The starting design is a 116-residue nanobody that the prediction cannot place on its target with any certainty. That target is a DUF302 domain-containing protein from Gammaproteobacteria.

Target sequence: MEDKNSISEGRWVRKSSNSVKETADRLLARLDAFPEVMRVARLNQQDIAKLSGEEVNPTECLLIQNTTLVGKLLSANLEAGFELPVRVFIWQADDGQVWVRCTDIDHLDSAYQLNGADGAIAAINSLLPDWLDYMVAAS

Starting nanobody: EVQLQASGGGLVQAGGSLRLSCAASRSITNLIYFGWYRQAPGKQRELVASISSAGRTSYPDSVKGRFAISRDNAENTVYLQMNSLKPEDTAVYYCNTVNKNFEEFWGQGTQVTVSS

Here is the predicted structure of the unmutated complex.
Amino acid sequence: MEDKNSISEGRWVRKSSNSVKETADRLLARLDAFPEVMRVARLNQQDIAKLSGEEVNPTECLLIQNTTLVGKLLSANLEAGFELPVRVFIWQADDGQVWVRCTDIDHLDSAYQLNGADGAIAAINSLLPDWLDYMVAAS
Amino acid sequence: EVQLQASGGGLVQAGGSLRLSCAASRSITNLIYFGWYRQAPGKQRELVASISSAGRTSYPDSVKGRFAISRDNAENTVYLQMNSLKPEDTAVYYCNTVNKNFEEFWGQGTQVTVSS
């Protein structure tokens, strides 16, 4: 019960100063500097829930990936494909705070034994936290 | 395309220090990642330090607090300061980088030997 209210910032989790929509918009704007990153999907999950008659707080999920990095990860272990594309999940909690959480790259590396994908893991580890910081910064 | 030259290895007594250099053939300001790796004979290559273009560093527990990575954009060089060296740090050390097109470039290795 209380653990759902104890989420805290970390390497893959941030508090956002922006609305859910603005937080998502900032990621896409940042990705303009990285044309090799595919914008696979942007899912407005609040809108999707509304189609079934459910009212939920604002929430979106962005799916992103780079074909070169995906290729290196899959060559190391095809089962890691279950965790791809990288997910960036943005939601407004009941207290009004907007949060961002993305795929935990450290867990992916340890869970799938991605030896031989050092460069791909290193690149994701270098970029994704910096992108999270950009997303959540006040405009 | 960038070429990397790693240097600064050598023989050192346990408890000692070494500073490795990784010089790039061109400006490093647009490279998104630098890493230092090591490989001992018969073992898999392992990451020992990394630094992003934003200056974010990372280290495995085995070297955290003993190793420090830094970059000097004016000199197009990345450094690895290795302190409190142990015999198990003996390995060939390699540097690599990744550009914004996600291409990897690797340097030649430099041997570090730590005697007891």
């Amino acid at each position: 019960m209380e653990d759902k209210n104890s989420i805290s910032e970390g390497r893959w989790v941030r508090k956002s100063s922006n609305s859910v929509k603005e937080t998502a918009d900032r990621l896409l704007a940042r990705l303009d500097a990285f044309p090799e990153v595919m914008r696979v999907a942007r899912l407005n999950q609040q809108d999707i829930a509304k189609l079934s008659g459910e009212e939920v707080n604002p929430t979106e999920c962005l799916l992103i990936q780079n074909t070169t990095l995906v290729g290196k990860l899959l060559s190391a272990n095809l089962e890691a494909g279950f965790e791809l594309p990288v997910r960036v999940f943005i939601w407004q909690a009941d207290d009004g705070q907007v949060w961002v959480r993305c795929t935990d790259i450290d867990h992916l590396d340890s869970a799938y034994q991605l030896n031989g994908a050092d460069g791909a893991i290193a690149a994701i580890n270098s970029l994704l936290p910096d992108w999270l910081d950009y997303m959540v910064a006040a405009s | 395309e960038v070429q990397l030259q790693a240097s600064g290895g050598g023989l050192v007594q346990a408890g000692g220090s070494l500073r490795l250099s990784c010089a790039a053939s061109r400006s490093i300001t647009n490279l998104i990642y630098f890493g230092w790796y090591r490989q001992a004979p018969g073992k898999q290559r392992e990451l020992v330090a990394s630094i992003s273009s934003a200056g974010r560093t990372s280290y495995p527990d085995s070297v955290k607090g003993r190793f420090a990575i830094s970059r000097d954009n004016a000199e197009n060089t990345v450094y690895l300061q290795m302190n409190s060296l142990k015999p198990e740090d003996t390995a060939v050390y390699y540097c690599n980088t990744v550009n914004k097109n996600f291409e990897e470039f690797w340097g030649q290795g430099t041997q570090v030997t730590v005697s007891s």

All structures and outcomes here are computed, with no experiment behind them. Each design mutates the best sequence so far, called the incumbent. Residues belong to the nanobody unless marked as the target's.

## Design 1: S52→A/R56→Q

These mutations remove a hydroxyl and a positive charge from CDR2, where no contacts can yet be assigned. The pair is computed to be unfavorable and is dropped. The pose stays uncertain, and the two effects cannot be separated.

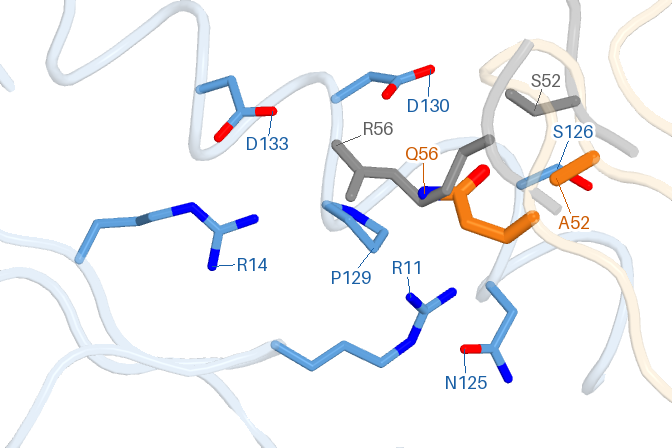
S52→A/R56→Q near target R11, S126, D130 and D133, with old side chains gray, new ones orange and target residues blue. In every panel, a dashed line is a polar contact in that particular model; some don't hold up in repeat predictions, and the text doesn't count them.

## Design 2: Y33→N/S52→R

A small amide replaces a CDR1 ring, and a long cation replaces the CDR2 serine; neither old residue has known partners. The design comes out behind in the prediction, with no reliable structure to show why.

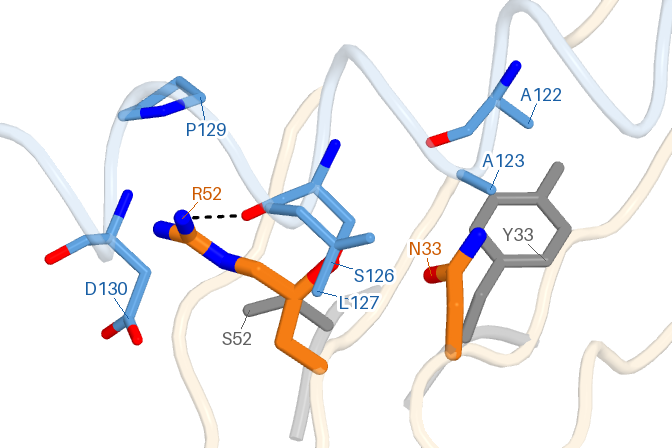
Y33→N/S52→R beside target A122, A123, S126 and D130.

## Design 3: S58→Y

CDR2's S58, whose surroundings are undefined, becomes a bulky aromatic. The result is inferior by the score, and the nanobody still lacks a settled position.

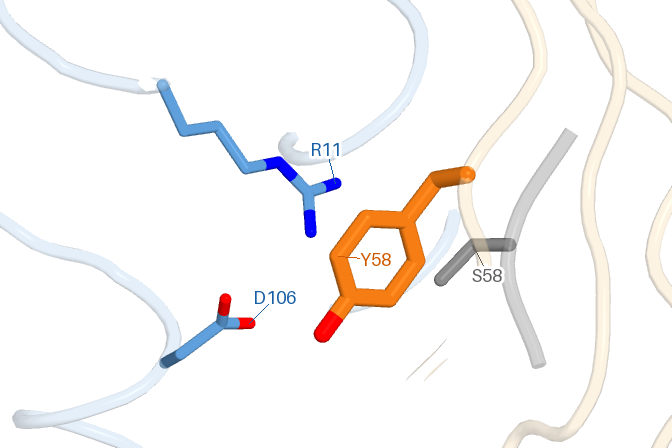
S58→Y with target R11 and D106.

## Design 4: Y33→G

Glycine removes the Y33 side chain entirely and frees the backbone. This is predicted to weaken binding. Lost bulk or added flexibility could be responsible, but there are no trustworthy contacts to check.

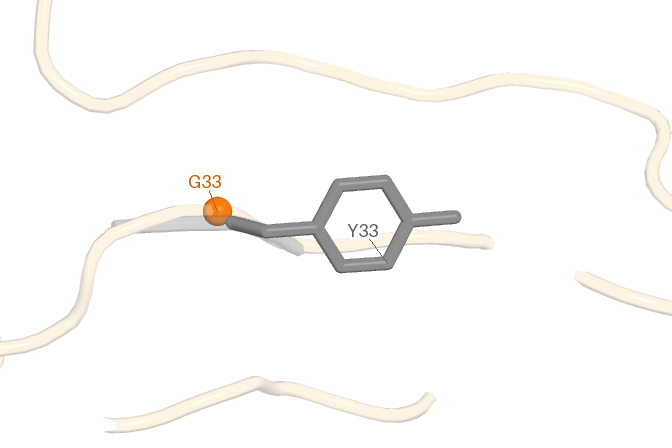
Y33→G, with the old binder laid onto the new pose and no target residue close enough to draw.

## Design 5: Y33→S

Serine keeps a hydroxyl at position 33 but omits the ring. The mutation is computed to be unfavorable, and placement remains unresolved. A hydroxyl on a short side chain apparently cannot stand in for tyrosine.

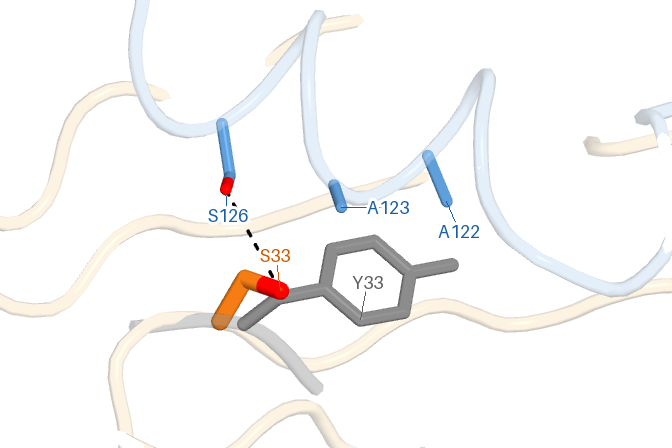
Y33→S near target A122, A123 and S126.

## Design 6: Y33→P/F102→W

Proline constrains the CDR1 backbone, while tryptophan enlarges a CDR3 ring with no established contacts. Together they come out behind in the prediction. No dependable pose emerges, and either mutation could carry the cost.

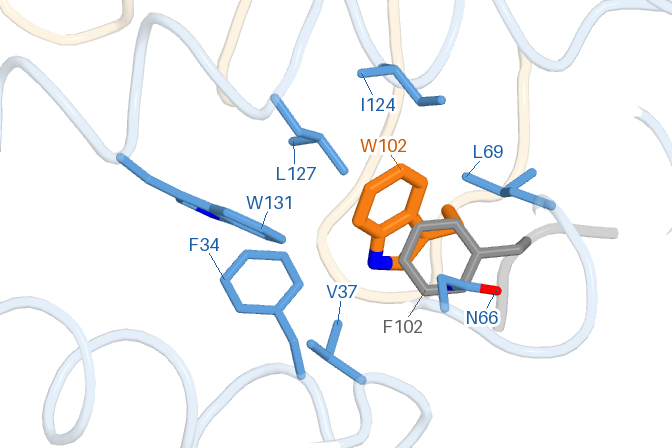
F102→W among target F34, L69, I124 and L127.

## Design 7: N101→L

In the still unplaced CDR3, a polar amide gives way to a hydrophobic side chain of similar size. The design is about level by the score and no more clearly docked, so the incumbent stays.

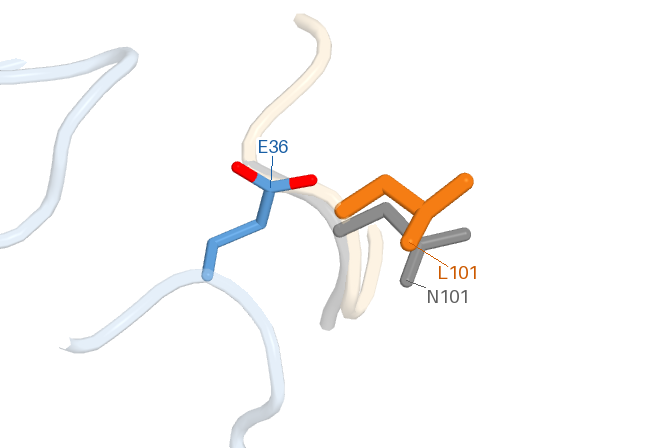
N101→L beside target E36.

## Design 8: F102→R

A flexible, charged side chain replaces the F102 ring. The prediction is weaker binding, again without a credible pose. This may reflect a preference for a nonpolar residue here.

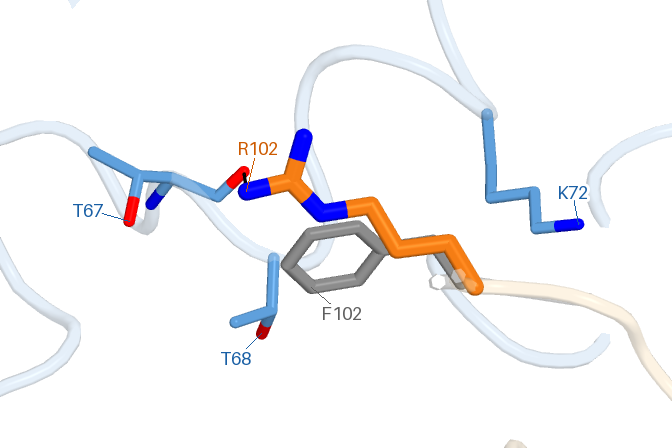
F102→R near target T67, T68 and K72, with the old binder laid onto the new pose.

## Design 9: S53→M

S53 in CDR2, with no assignable partner, becomes a longer, nonpolar methionine. The design comes out far ahead in the prediction and becomes the incumbent. The nanobody now adopts a defined pose, yet M53 only grazes target D130. So slight a contact does not explain so large a gain; an indirect effect on the loop is possible.

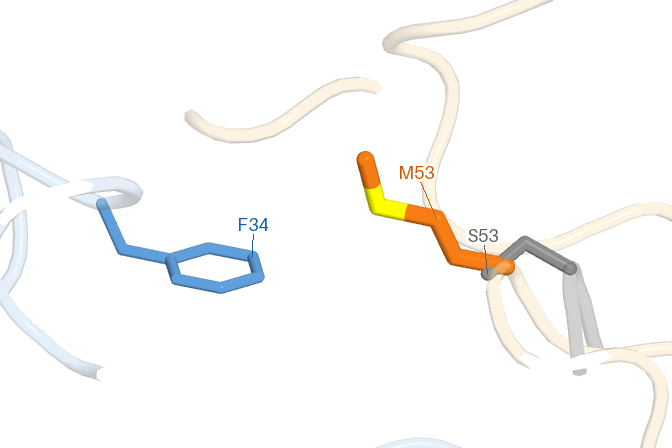
S53→M with target F34.

## Design 10: A54→Y/E104→D

A54 in CDR2 rests against target D130, while E104 in CDR3 forms a salt bridge with target K72 and touches target G119. The pair is superior by the score and is carried forward.

Y54 hydrogen-bonds to target R30 and lies against target R30, F34, L127 and D130. The shorter D104 keeps the salt bridge, though it sits near the like-charged target D118. Elsewhere I32, M53 and V98 gain packing, while S52 and F102 lose some. The tyrosine's broad coverage plausibly helps, but this design does not isolate it.

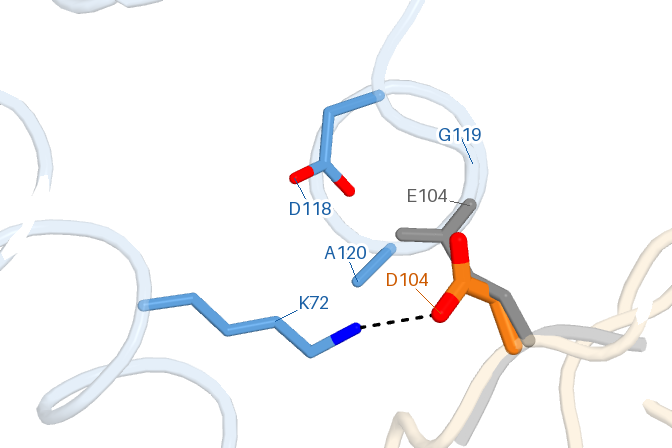
E104→D near target K72, D118 and G119.

## Design 11: M53→K/F102→I

M53 leans on target F34, and F102 nestles among target N66, L69, A123 and I124. Replacing both is computed to be strongly unfavorable, and the defined pose is lost. A charge beside a hydrophobic patch, a missing ring, or both could be the cause.

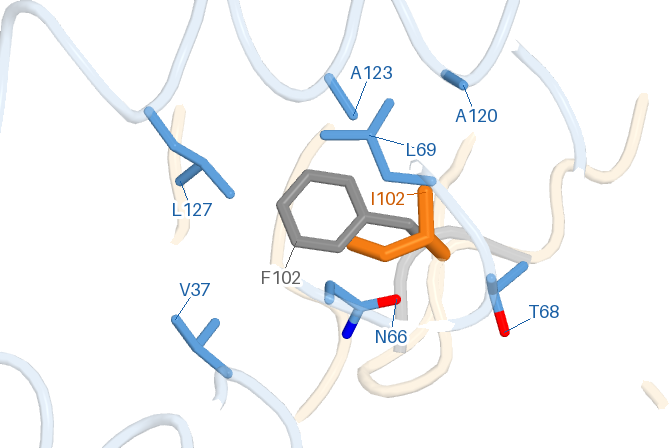
F102→I among target N66, L69, A123 and L127.

## Design 12: Y54→L

Leucine replaces the tyrosine that spans target R30, F34, L127 and D130. The design is inferior by the score. L54 reaches only target D130, and Y33 loses contact with target S126. Hydrophobicity alone seems insufficient where a long ring with a polar tip can both pack and hydrogen-bond.

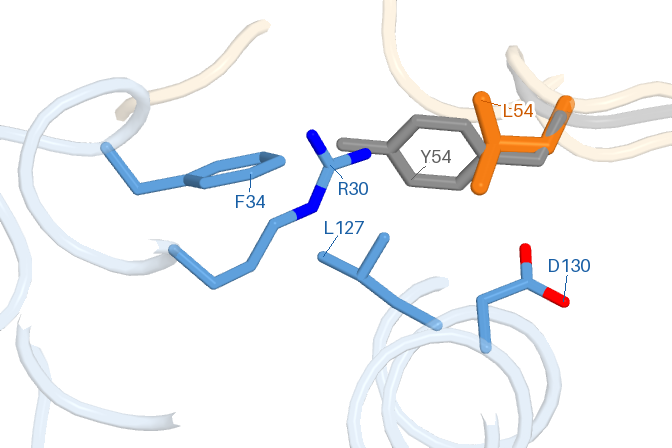
Y54→L with target R30, F34, L127 and D130.

## Design 13: K100→V

K100 in CDR3 hydrogen-bonds to the backbone of target A33 and lies along target F34. Valine is predicted to weaken binding. It merely brushes both residues, I32 loses packing on target A123 and L127, and N101 loses its hydrogen bond to target N66. Lysine probably suits this spot because it combines a long nonpolar stem with a donor at the end.

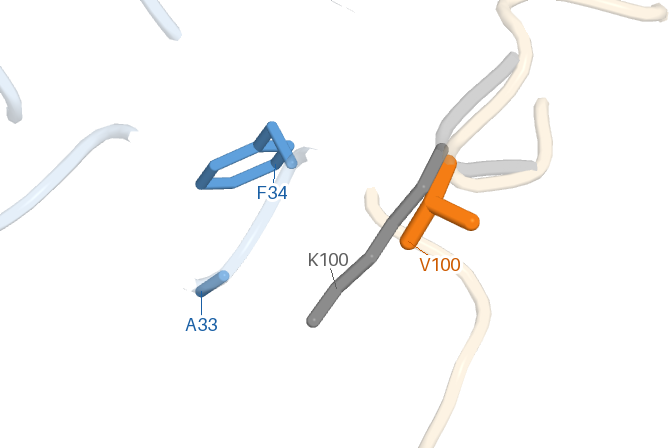
K100→V beside target A33 and F34.

## Design 14: I32→R

I32 in CDR1 sits against the nonpolar target residues F34, A123 and L127. With arginine there, the design falls far behind in the prediction.

R32 still touches target F34, and it adds a salt bridge to target E36 and a hydrogen bond to the backbone of target A33. However, it leaves target A123 and L127, and K100 loses its hold on target A33 and F34. The new polar contacts likely fail to repay the lost packing and the displacement of a neighbor.

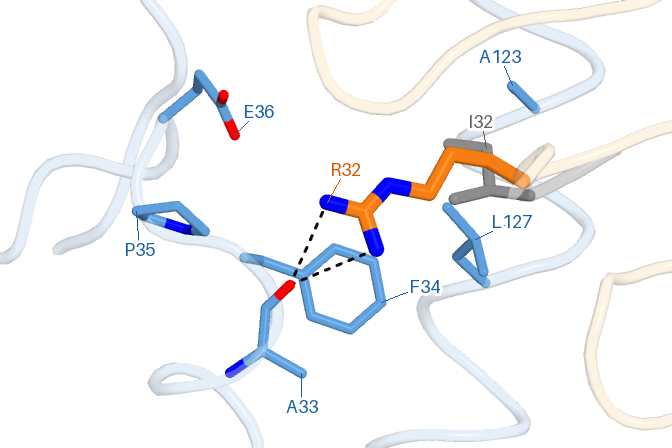
I32→R among target A33, F34, E36, A123 and L127.

## Design 15: S58→E

S58 makes no lasting contact in the incumbent. Glutamate is computed to be favorable and is kept. It forms a salt bridge with R11 in a target loop, so charge pairing is the likely benefit. The earlier tyrosine offered no such charge, though it was tested before the pose settled.

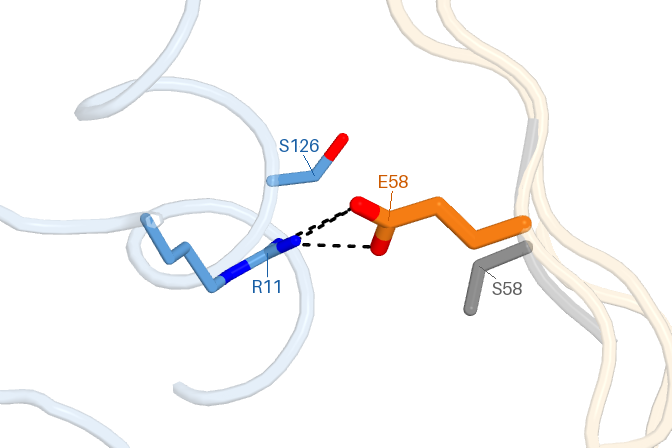
S58→E with target R11 and S126.

## Design 16: Y33→L

Y33 covers A122, A123 and S126 on a target helix. Leucine comes out roughly even in the prediction, and the incumbent keeps its tyrosine. L33 retains contact with target A122 and A123. Given the earlier glycine and serine results, nonpolar bulk may matter more here than aromaticity.

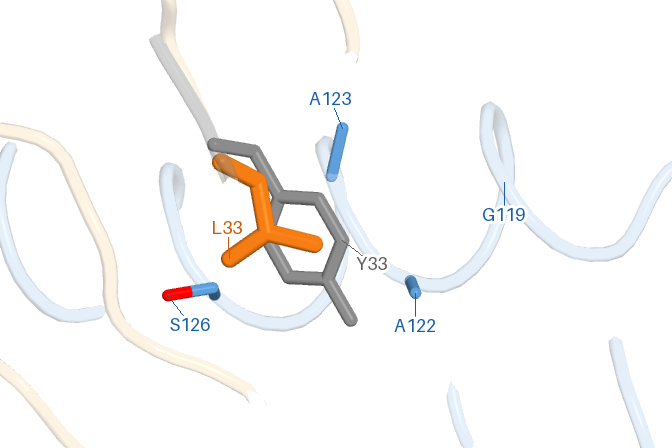
Y33→L against target G119, A122, A123 and S126.

## Design 17: I32→V/S52→N

In the incumbent, I32 touches target F34 and A123, and S52 hydrogen-bonds to target D130. The two mutations are predicted to strengthen binding, and both are kept.

V32 contacts target F34 and L127. N52 preserves the bond to target D130, adds bonds to the side chain and backbone of target S126, and meets target L127. M53 also reaches target L127, while Y54 trades target F34 for packing and a hydrogen bond with target W131. The amide's extra bonding capacity and a closer fit around valine may both contribute, but neither is tested alone.

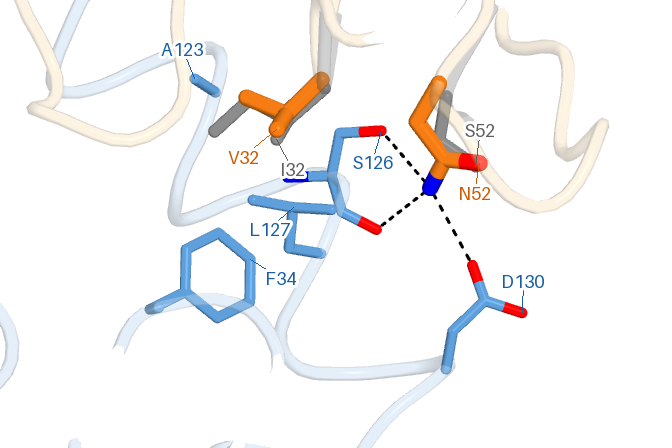
I32→V/S52→N near target F34, A123, S126, L127 and D130.

## The resulting nanobody

Design 17 is the best overall, far superior to the start by the score and with a confidently modelled interface. It carries I32→V/S52→N/S53→M/A54→Y/S58→E/E104→D.

Final sequence: EVQLQASGGGLVQAGGSLRLSCAASRSITNLVYFGWYRQAPGKQRELVASINMYGRTEYPDSVKGRFAISRDNAENTVYLQMNSLKPEDTAVYYCNTVNKNFEDFWGQGTQVTVSS

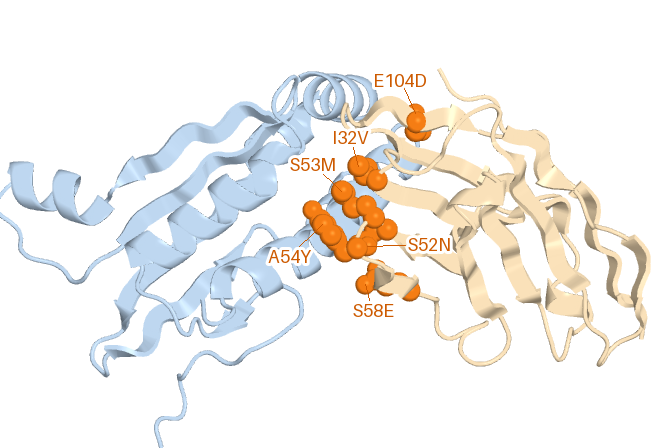
The final complex, with the target pale blue, the binder pale orange and side chains that differ from the start as orange spheres.

The predictions favor nonpolar coverage of target F34 and the helical surface around target A123 and L127. That means a branched aliphatic residue at position 32, tyrosine or leucine at 33, methionine at 53 and phenylalanine at 102, with V98 packing alongside.

Around this core, they favor side chains that both pack and hydrogen-bond, namely asparagine at 52 and tyrosine at 54, together with the long lysine at 100. Complementary charges complete the modelled interface: R56 with target D130 and D133, E58 with target R11, and D104 with target K72.

The predictions argue against arginine at 32 or 102, very small residues at 33, and shorter aliphatic replacements at 54 or 100. A new salt bridge appears most useful when it comes from an idle position and leaves the existing packing intact.